The target is a stress-response A/B barrel domain-containing protein.

Target sequence: MVKHIVIYQLREDCDKQAAVQEISQALESLVGVIPGLQWLEVCPTYQGDADYVLYSEFDSAEALAGYQVHPDHVAAKEVVHKYVATRMAADYEY

Starting minibinder sequence: QSPEEYAALLRELRRAVRAFKALLQRGSSWAEFEIYVRPSEPSVQRAFRQVHAELGGDIEALGFRLEIDFSDPDRAGFIARPQ

Modelled complex:
């Protein structure tokens, strides 16, 4: 099992609440579509430097690698790219 | 590119690499950071190279290689990969 955790800061010139809703709809719909993606949630932060956290779980590192290039994920990333200023990702086994 | 904007970029890059150190010490095998700036701008390249020179050794001491990624025209990043 692999956790894929991404911390995002959004551009200051956008409506961050609306942006997070759009990003959440685009990414959370991938569960049940992309093989080996077991869980994904987009969580707005209440404090700190980031605006939202993406928390996801995969069956394996191979499943995560497939997700990264999967066409539905690539399409969902276009929504993310409209709003994101910075991202930081880390993957680990549990 | 104002001195204030350059200083803000350096702060973001230093924060990212220091976070890498914490993540890698806790068992991450890989880390990535991206920021939406144009790597074609010399000041962006300079800031990334400055922070790499400043903090890259800390990442290497943990057994990882700190890489700069300028391959996309609209974003730049750091990657920490196992050696």
């Amino acid at each position: 099992m692999v956790k894929h955790i991404v911390i995002y800061q959004l551009r200051e010139d956008c409506d961050k609440q609306a942006a997070v809703q759009e990003i959440s709809q685009a990414l959370e719909s991938l569960v049940g579509v992309i093989p080996g993606l077991q869980w994904l949630e987009v969580c707005p932060t209440y404090q700190g430097d980031a605006d939202y956290v993406l928390y996801s779980e995969f069956d394996s590192a191979e499943a995560l690698a497939g997700y990264q290039v999967h066409p539905d994920h690539v399409a969902a990333k276009e929504v993310v790219h409209k709003y994101v200023a910075t991202r930081m990702a880390a993957d680990y086994e549990y | 590119q104002s001195p204030e904007e350059y200083a803000a970029l350096l702060r973001e890059l230093r924060r990212a690499v220091r976070a890498f150190k914490a993540l890698l010490q806790r068992g991450s095998s890989w880390a990535e950071f991206e920021i939406y700036v144009r790597p074609s701008e010399p000041s962006v390249q300079r800031a990334f190279r400055q922070v790499h020179a400043e903090l890259g050794g800390d990442i290497e001491a943990l057994g990882f290689r700190l890489e700069i990624d300028f391959s996309d025209p609209d974003r730049a990043g750091f990657i920490a990969r196992p050696q």

All structures and binding outcomes below are predictions from computer models of the interface, not measurements.

## Design 1: W30F+Y36D

After W30F+Y36D, the binder is predicted to bind more tightly. The starting design has no reliable placement on the target. Now F30, in the binder's first strand, rests against target D91 and shares a backbone hydrogen bond with it. Binder loop residue D36 does the same with target A85, and its carboxylate forms a salt bridge with target R11. The backbone bonds suggest pairing along a target strand, although neither replacement can be credited alone. This variant becomes the working design.

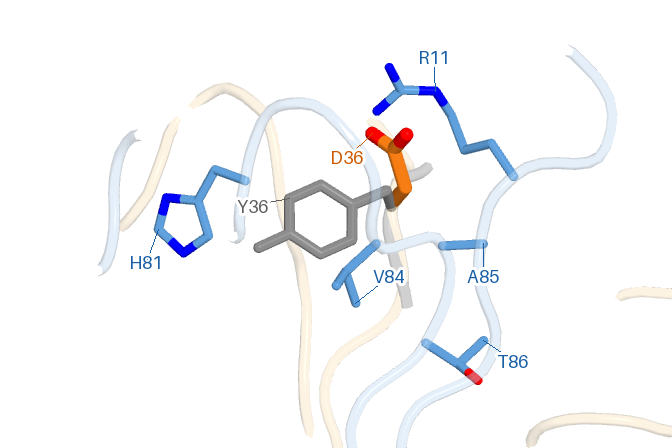
Binder Y36D, with the old side chain in gray, the new one in orange, and target R11, H81, V84, A85 and T86 in blue. Throughout, dashed lines are the polar contacts of just the one model drawn; the discussion ignores those that don't recur across predictions.

## Design 2: R15Q

In the R15Q variant, predicted recognition of the target about equals that of the working design. R15, in the binder's first helix, lies against target D49 and forms a salt bridge with it, whereas neutral glutamine makes no lasting contact. This charge pair appears dispensable. The working design is unchanged.

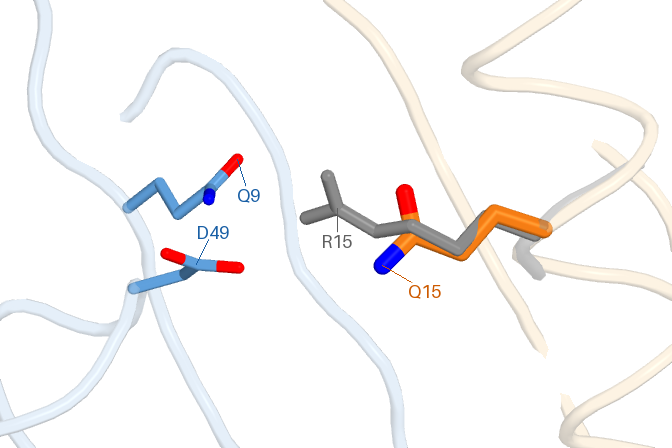
Binder R15Q with target Q9 and D49.

## Design 3: E12G+R75H

With E12G+R75H, the modelled association seems to deteriorate. Binder helix residue E12 only grazes target Q9, while binder loop residue R75 rests on target H81. The variant cannot be placed reliably and is set aside. Glycine may destabilize the helix, or the shorter histidine may meet target H81 poorly, but the effects are not separated.

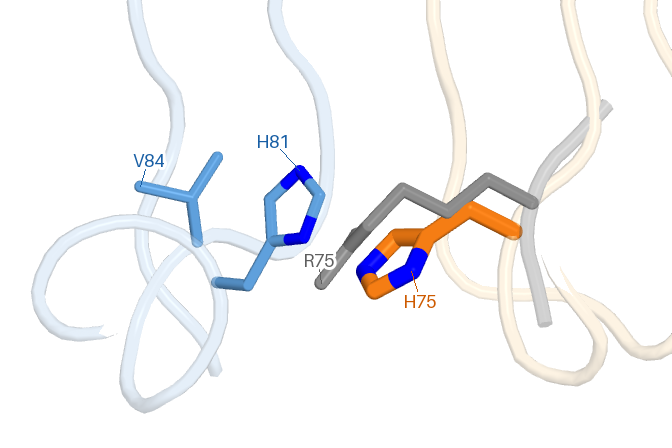
Binder R75H with target H81 and V84.

## Design 4: G27T+R75L

After G27T+R75L, the binder is expected to bind more loosely. Binder loop residue G27 brushes target Y92, and threonine could restrict a backbone shape that glycine allows. Leucine shortens the side chain facing target H81. Either change could explain why no dependable complex emerges, and neither is kept.

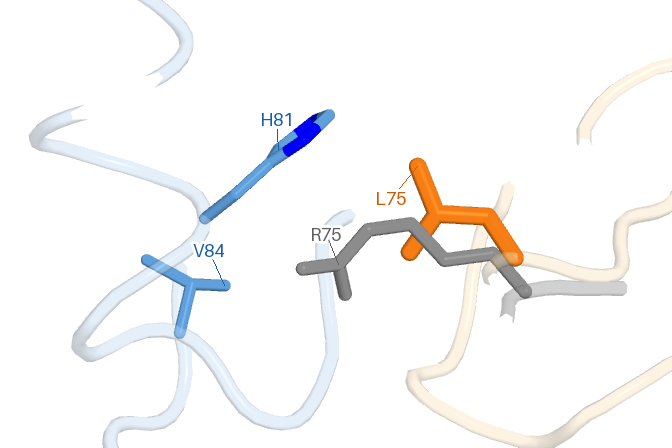
Binder R75L with target H81 and V84.

## Design 5: F20K

In the F20K variant, computed recognition is far poorer than in the working design. F20, in the binder's first helix, lies against target M88, and with lysine there the binder has no well-defined position. A charged group is probably costly to bury against a nonpolar methionine. The replacement is rejected.

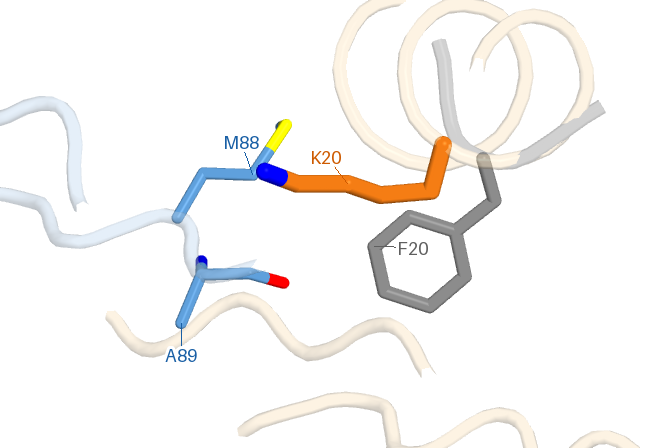
Binder F20K, overlaid on the working design's pose, with target M88 and A89.

## Design 6: R75K

With R75K, the predicted association weakens. Lysine preserves the positive charge of the arginine that contacts target H81, yet the binder's placement becomes uncertain. Charge alone therefore seems insufficient here, and arginine's broad, flat end may suit the histidine ring better than lysine's small amine. The working design stands.

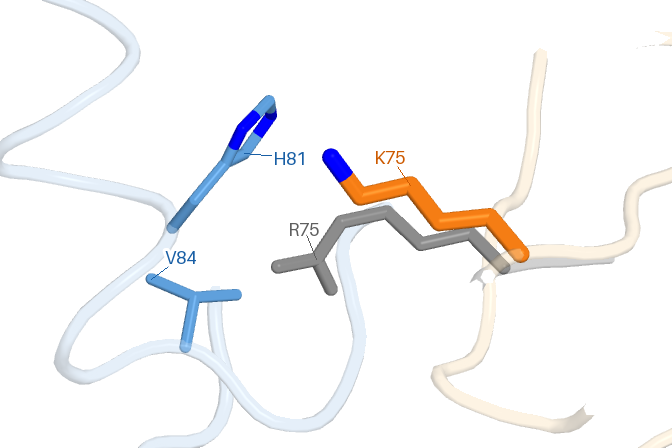
Binder R75K with target H81 and V84.

## Design 7: E12Q

After E12Q, the binder is predicted to bind much as before. This helix position trades a glancing contact with target Q9 for one with target T86, and the salt bridge from binder R15 to target D49 disappears. Neither that bridge nor the charge at binder position 12 appears important. The replacement is not carried forward.

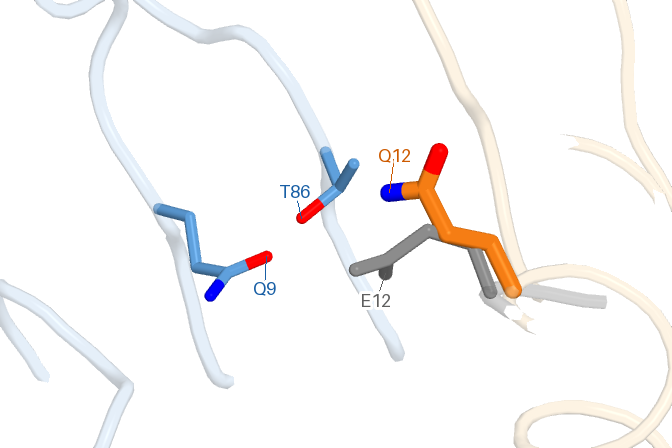
Binder E12Q with target Q9 and T86.

## Design 8: L23W+D36V

In the L23W+D36V variant, modelled recognition is much poorer. In the working design, helix residue L23 sits against target A90, and D36 engages target A85 and R11. The variant yields no credible arrangement and is discarded. Bulky tryptophan may crowd the interface, while branched, nonpolar valine may disturb the loop, and their shares of the loss are unknown.

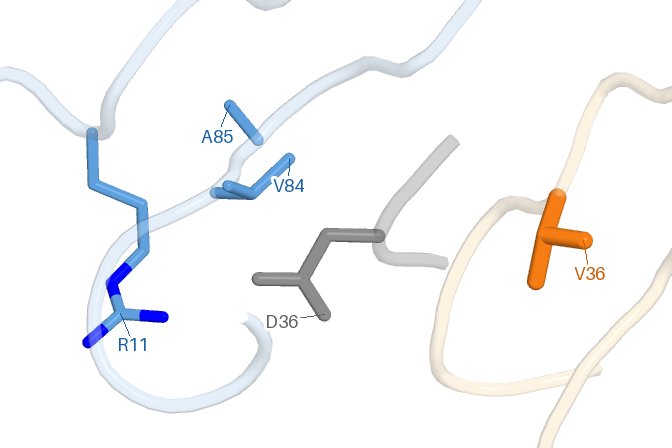
Binder D36V, overlaid on the working design's pose, with target R11, V84 and A85.

## Design 9: F33M+D36G

With F33M+D36G, the computed association deteriorates sharply. Binder strand residue F33 normally covers target T86 and M88, and binder D36 holds target A85 and R11, but the variant has no reliable binding mode. Methionine may fill the ring's space poorly, and glycine may loosen the loop just beyond the strand. Both replacements are dropped.

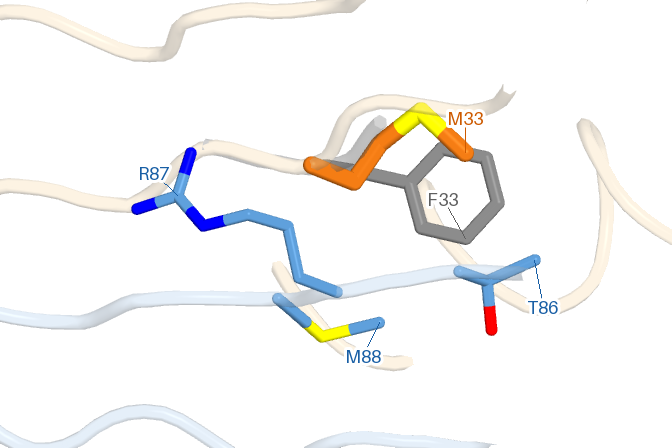
Binder F33M with target T86, R87 and M88.

## Design 10: R75F

After R75F, the binder is expected to bind more tightly. Phenylalanine maintains the loop's contact with target H81, and binder E34 gains a hydrogen bond to the same histidine. Taken with R75K, this suggests that a broad, flat surface matters more here than positive charge. R75F joins the working design.

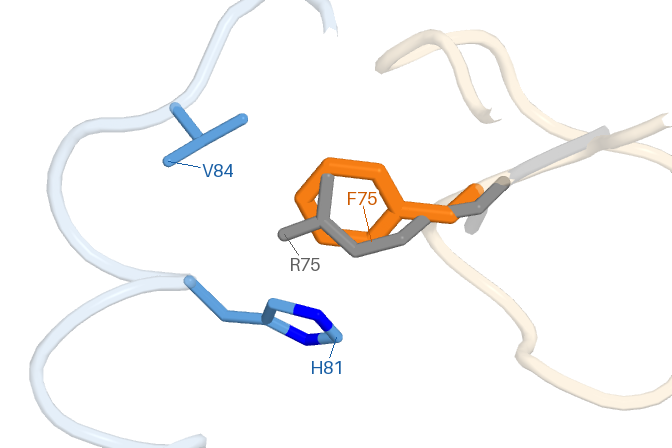
Binder R75F with target H81 and V84.

## Design 11: I35L

In the I35L variant, predicted recognition is poorer than in the working design. Both side chains contact target T86 from the binder's first strand, but with leucine present, binder F33 loses its own contact with that threonine. Isoleucine branches next to the backbone, which favors strands and may help position nearby side chains. I35 is retained.

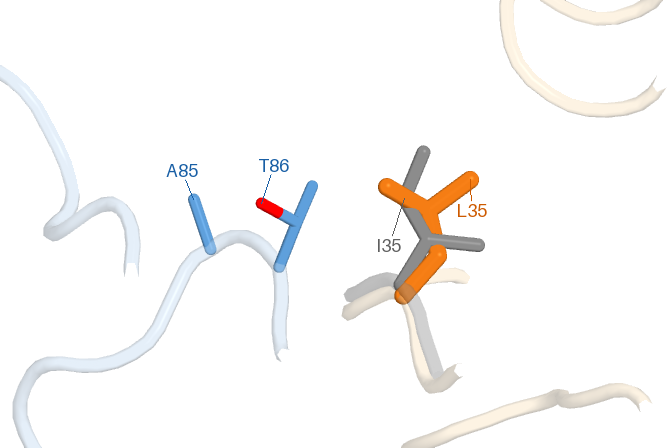
Binder I35L with target A85 and T86.

## Design 12: E32F+F33H

With E32F+F33H, the modelled association becomes much weaker. Binder strand residue E32 forms a salt bridge with target R87 and a backbone hydrogen bond with target A89. Phenylalanine cannot supply that charge, and histidine at binder position 33 offers a more polar ring to target T86 and M88. Either could account for the variant's uncertain placement, and neither is adopted.

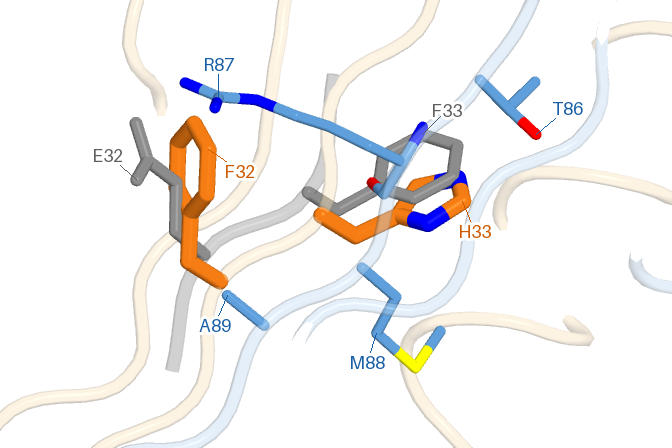
Binder E32F+F33H with target T86, R87, M88 and A89.

## Design 13: S28H+D36E

After S28H+D36E, the binder is predicted to bind far more loosely. Binder loop residue S28 skims target A90, D91 and Y92. Binder D36 contacts target A85 and bonds to its backbone, though it no longer bridges to target R11 in the working design. Both replacements enlarge a side chain and may fit poorly at the ends of the paired strand. The variant lacks a dependable placement and is set aside.

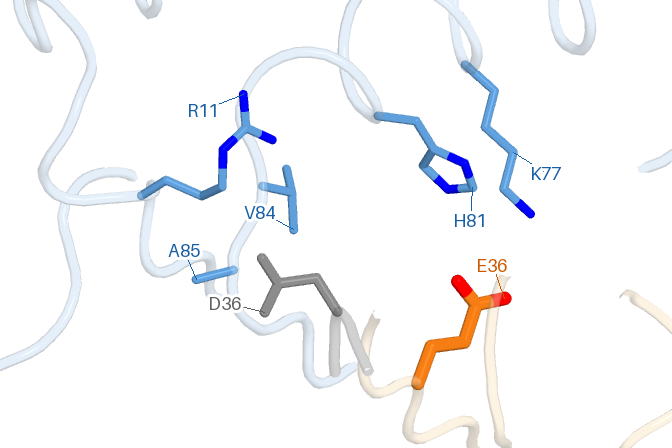
Binder D36E, overlaid on the working design's pose, with target R11, K77, H81, V84 and A85.

## Design 14: L23E+D72N

In the L23E+D72N variant, computed recognition declines. Binder E23 keeps leucine's contact with target A90 and adds a hydrogen bond to target Y92, while binder loop position 72 grazes target H81 as before. The contacts alone do not explain the decline, although partly burying a carboxylate may cost more than the new bond returns. The pair is not kept.

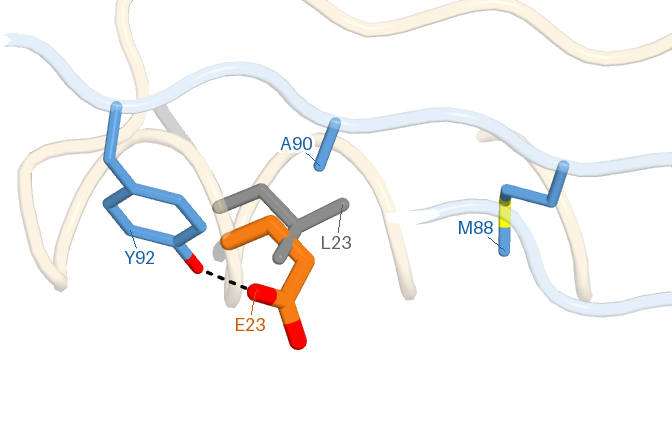
Binder L23E with target M88, A90 and Y92.

## Design 15: A31Y

With A31Y, the predicted association seems to worsen. Alanine in the binder's strand only brushes target A89, whereas tyrosine presses against target A90. However, binder L23 loses its contact with that residue, and binder S29 loses its backbone hydrogen bond to target D91. The large ring apparently gains its contact at its neighbors' expense, and A31 stays.

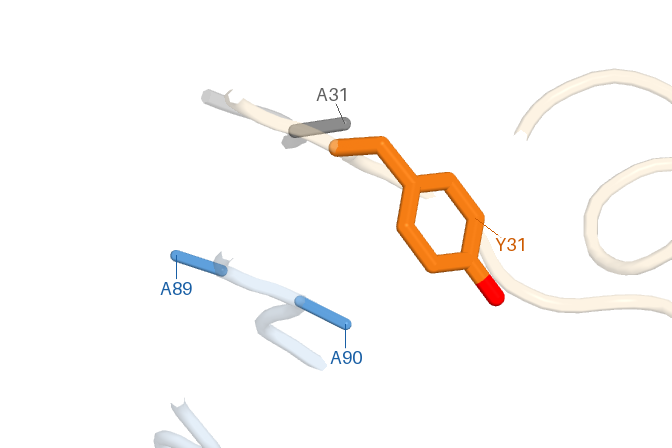
Binder A31Y with target A89 and A90.

## Design 16: F20M+S28A

After F20M+S28A, the binder is expected to bind much more tightly. Binder M20 preserves the contact with target M88, and binder A28 settles against target Y92, which serine only skims. Binder L23 shifts from target A90 to M88, while binder A19 leaves target M88 and binder E34 loses its hydrogen bond to target H81. Flexible methionine and small, nonpolar alanine may allow a closer fit, but neither is tested alone. Both enter the working design.

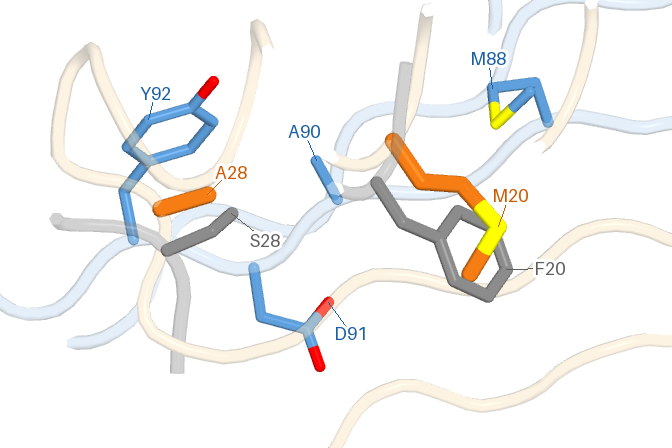
Binder F20M+S28A with target M88, A90, D91 and Y92.

## Design 17: E34D

In the E34D variant, modelled recognition roughly matches that of the working design. Aspartate retains both the backbone hydrogen bond and the salt bridge to target R87. The long, flexible arginine can presumably reach an acid of either length on the binder's strand. The working design keeps E34.

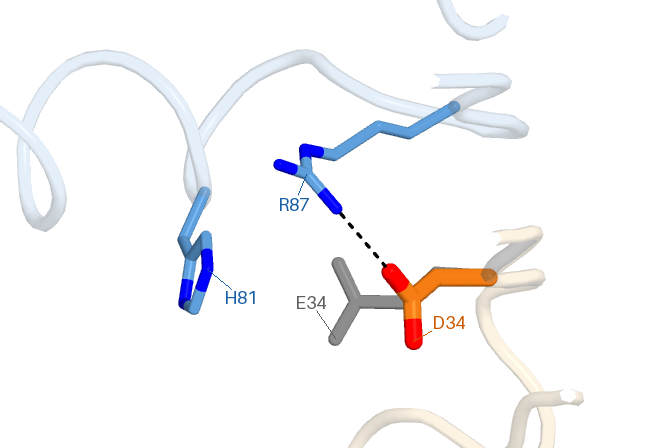
Binder E34D with target H81 and R87.

## Design 18: F33E

With F33E, the computed association deteriorates greatly. The ring that covers target T86 and M88 gives way to a carboxylate, and no reliable complex results. This single replacement suggests that binder position 33 needs a large nonpolar side chain, consistent with the paired replacements in designs 9 and 12. F33 is retained.

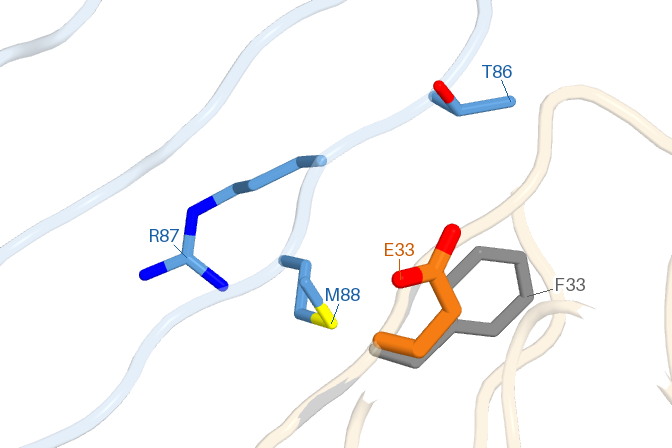
Binder F33E with target T86, R87 and M88.

## Design 19: D36N

After D36N, the binder is predicted to bind about as before. Asparagine resembles aspartate in shape and keeps both the contact and the backbone hydrogen bond with target A85. Negative charge thus seems unnecessary at this loop position in the working design, which remains unchanged.

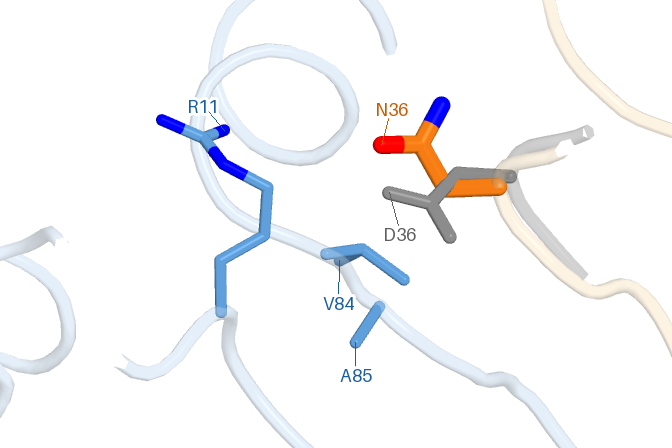
Binder D36N with target R11, V84 and A85.

## Final design

The best design overall is design 16, which carries F20M+S28A+W30F+Y36D+R75F. Its interface is modelled with confidence, and its predicted binding is far better than that of the starting design.

Final sequence: QSPEEYAALLRELRRAVRAMKALLQRGASFAEFEIDVRPSEPSVQRAFRQVHAELGGDIEALGFRLEIDFSDPDFAGFIARPQ

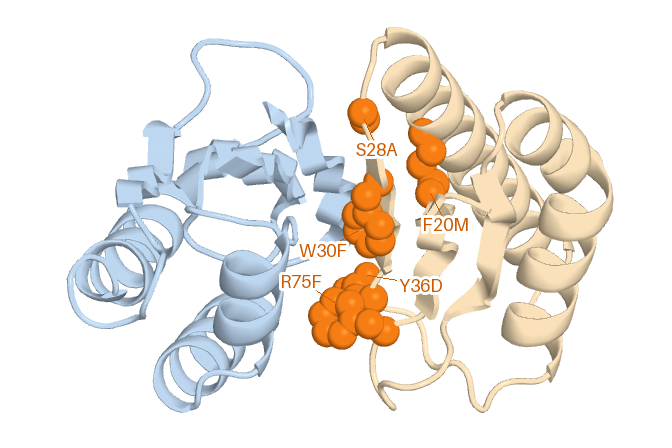
The whole final complex, with the target in pale blue, the binder in pale orange, and side chains that differ from the start as orange spheres.

## What the target favors

The predictions favor a binder strand paired along target residues A85 to D91, with backbone hydrogen bonds from binder S29 and F30 to target D91, binder E32 to target A89, binder E34 to target R87, and binder D36 to target A85. Acids at binder positions 32 and 34 complement target R87, with either length accepted at 34. Binder position 36 suits a short polar residue, either aspartate or asparagine.

Nonpolar contacts support this pairing. Binder M20, L23 and F33 gather around target M88, binder F33 and I35 cover target T86, and the small binder A28 meets target Y92. Against target H81, phenylalanine is the best residue tried at binder position 75. The charges of binder E12 and R15 appear to matter little.

The predictions disfavor charged residues facing target M88, as in F20K and F33E, along with a bulky ring at binder position 31, leucine at 35 and lysine at 75. Tryptophan or glutamate at binder position 23, and valine, glycine or glutamate at 36, also warrant caution, although each is tested only alongside another replacement.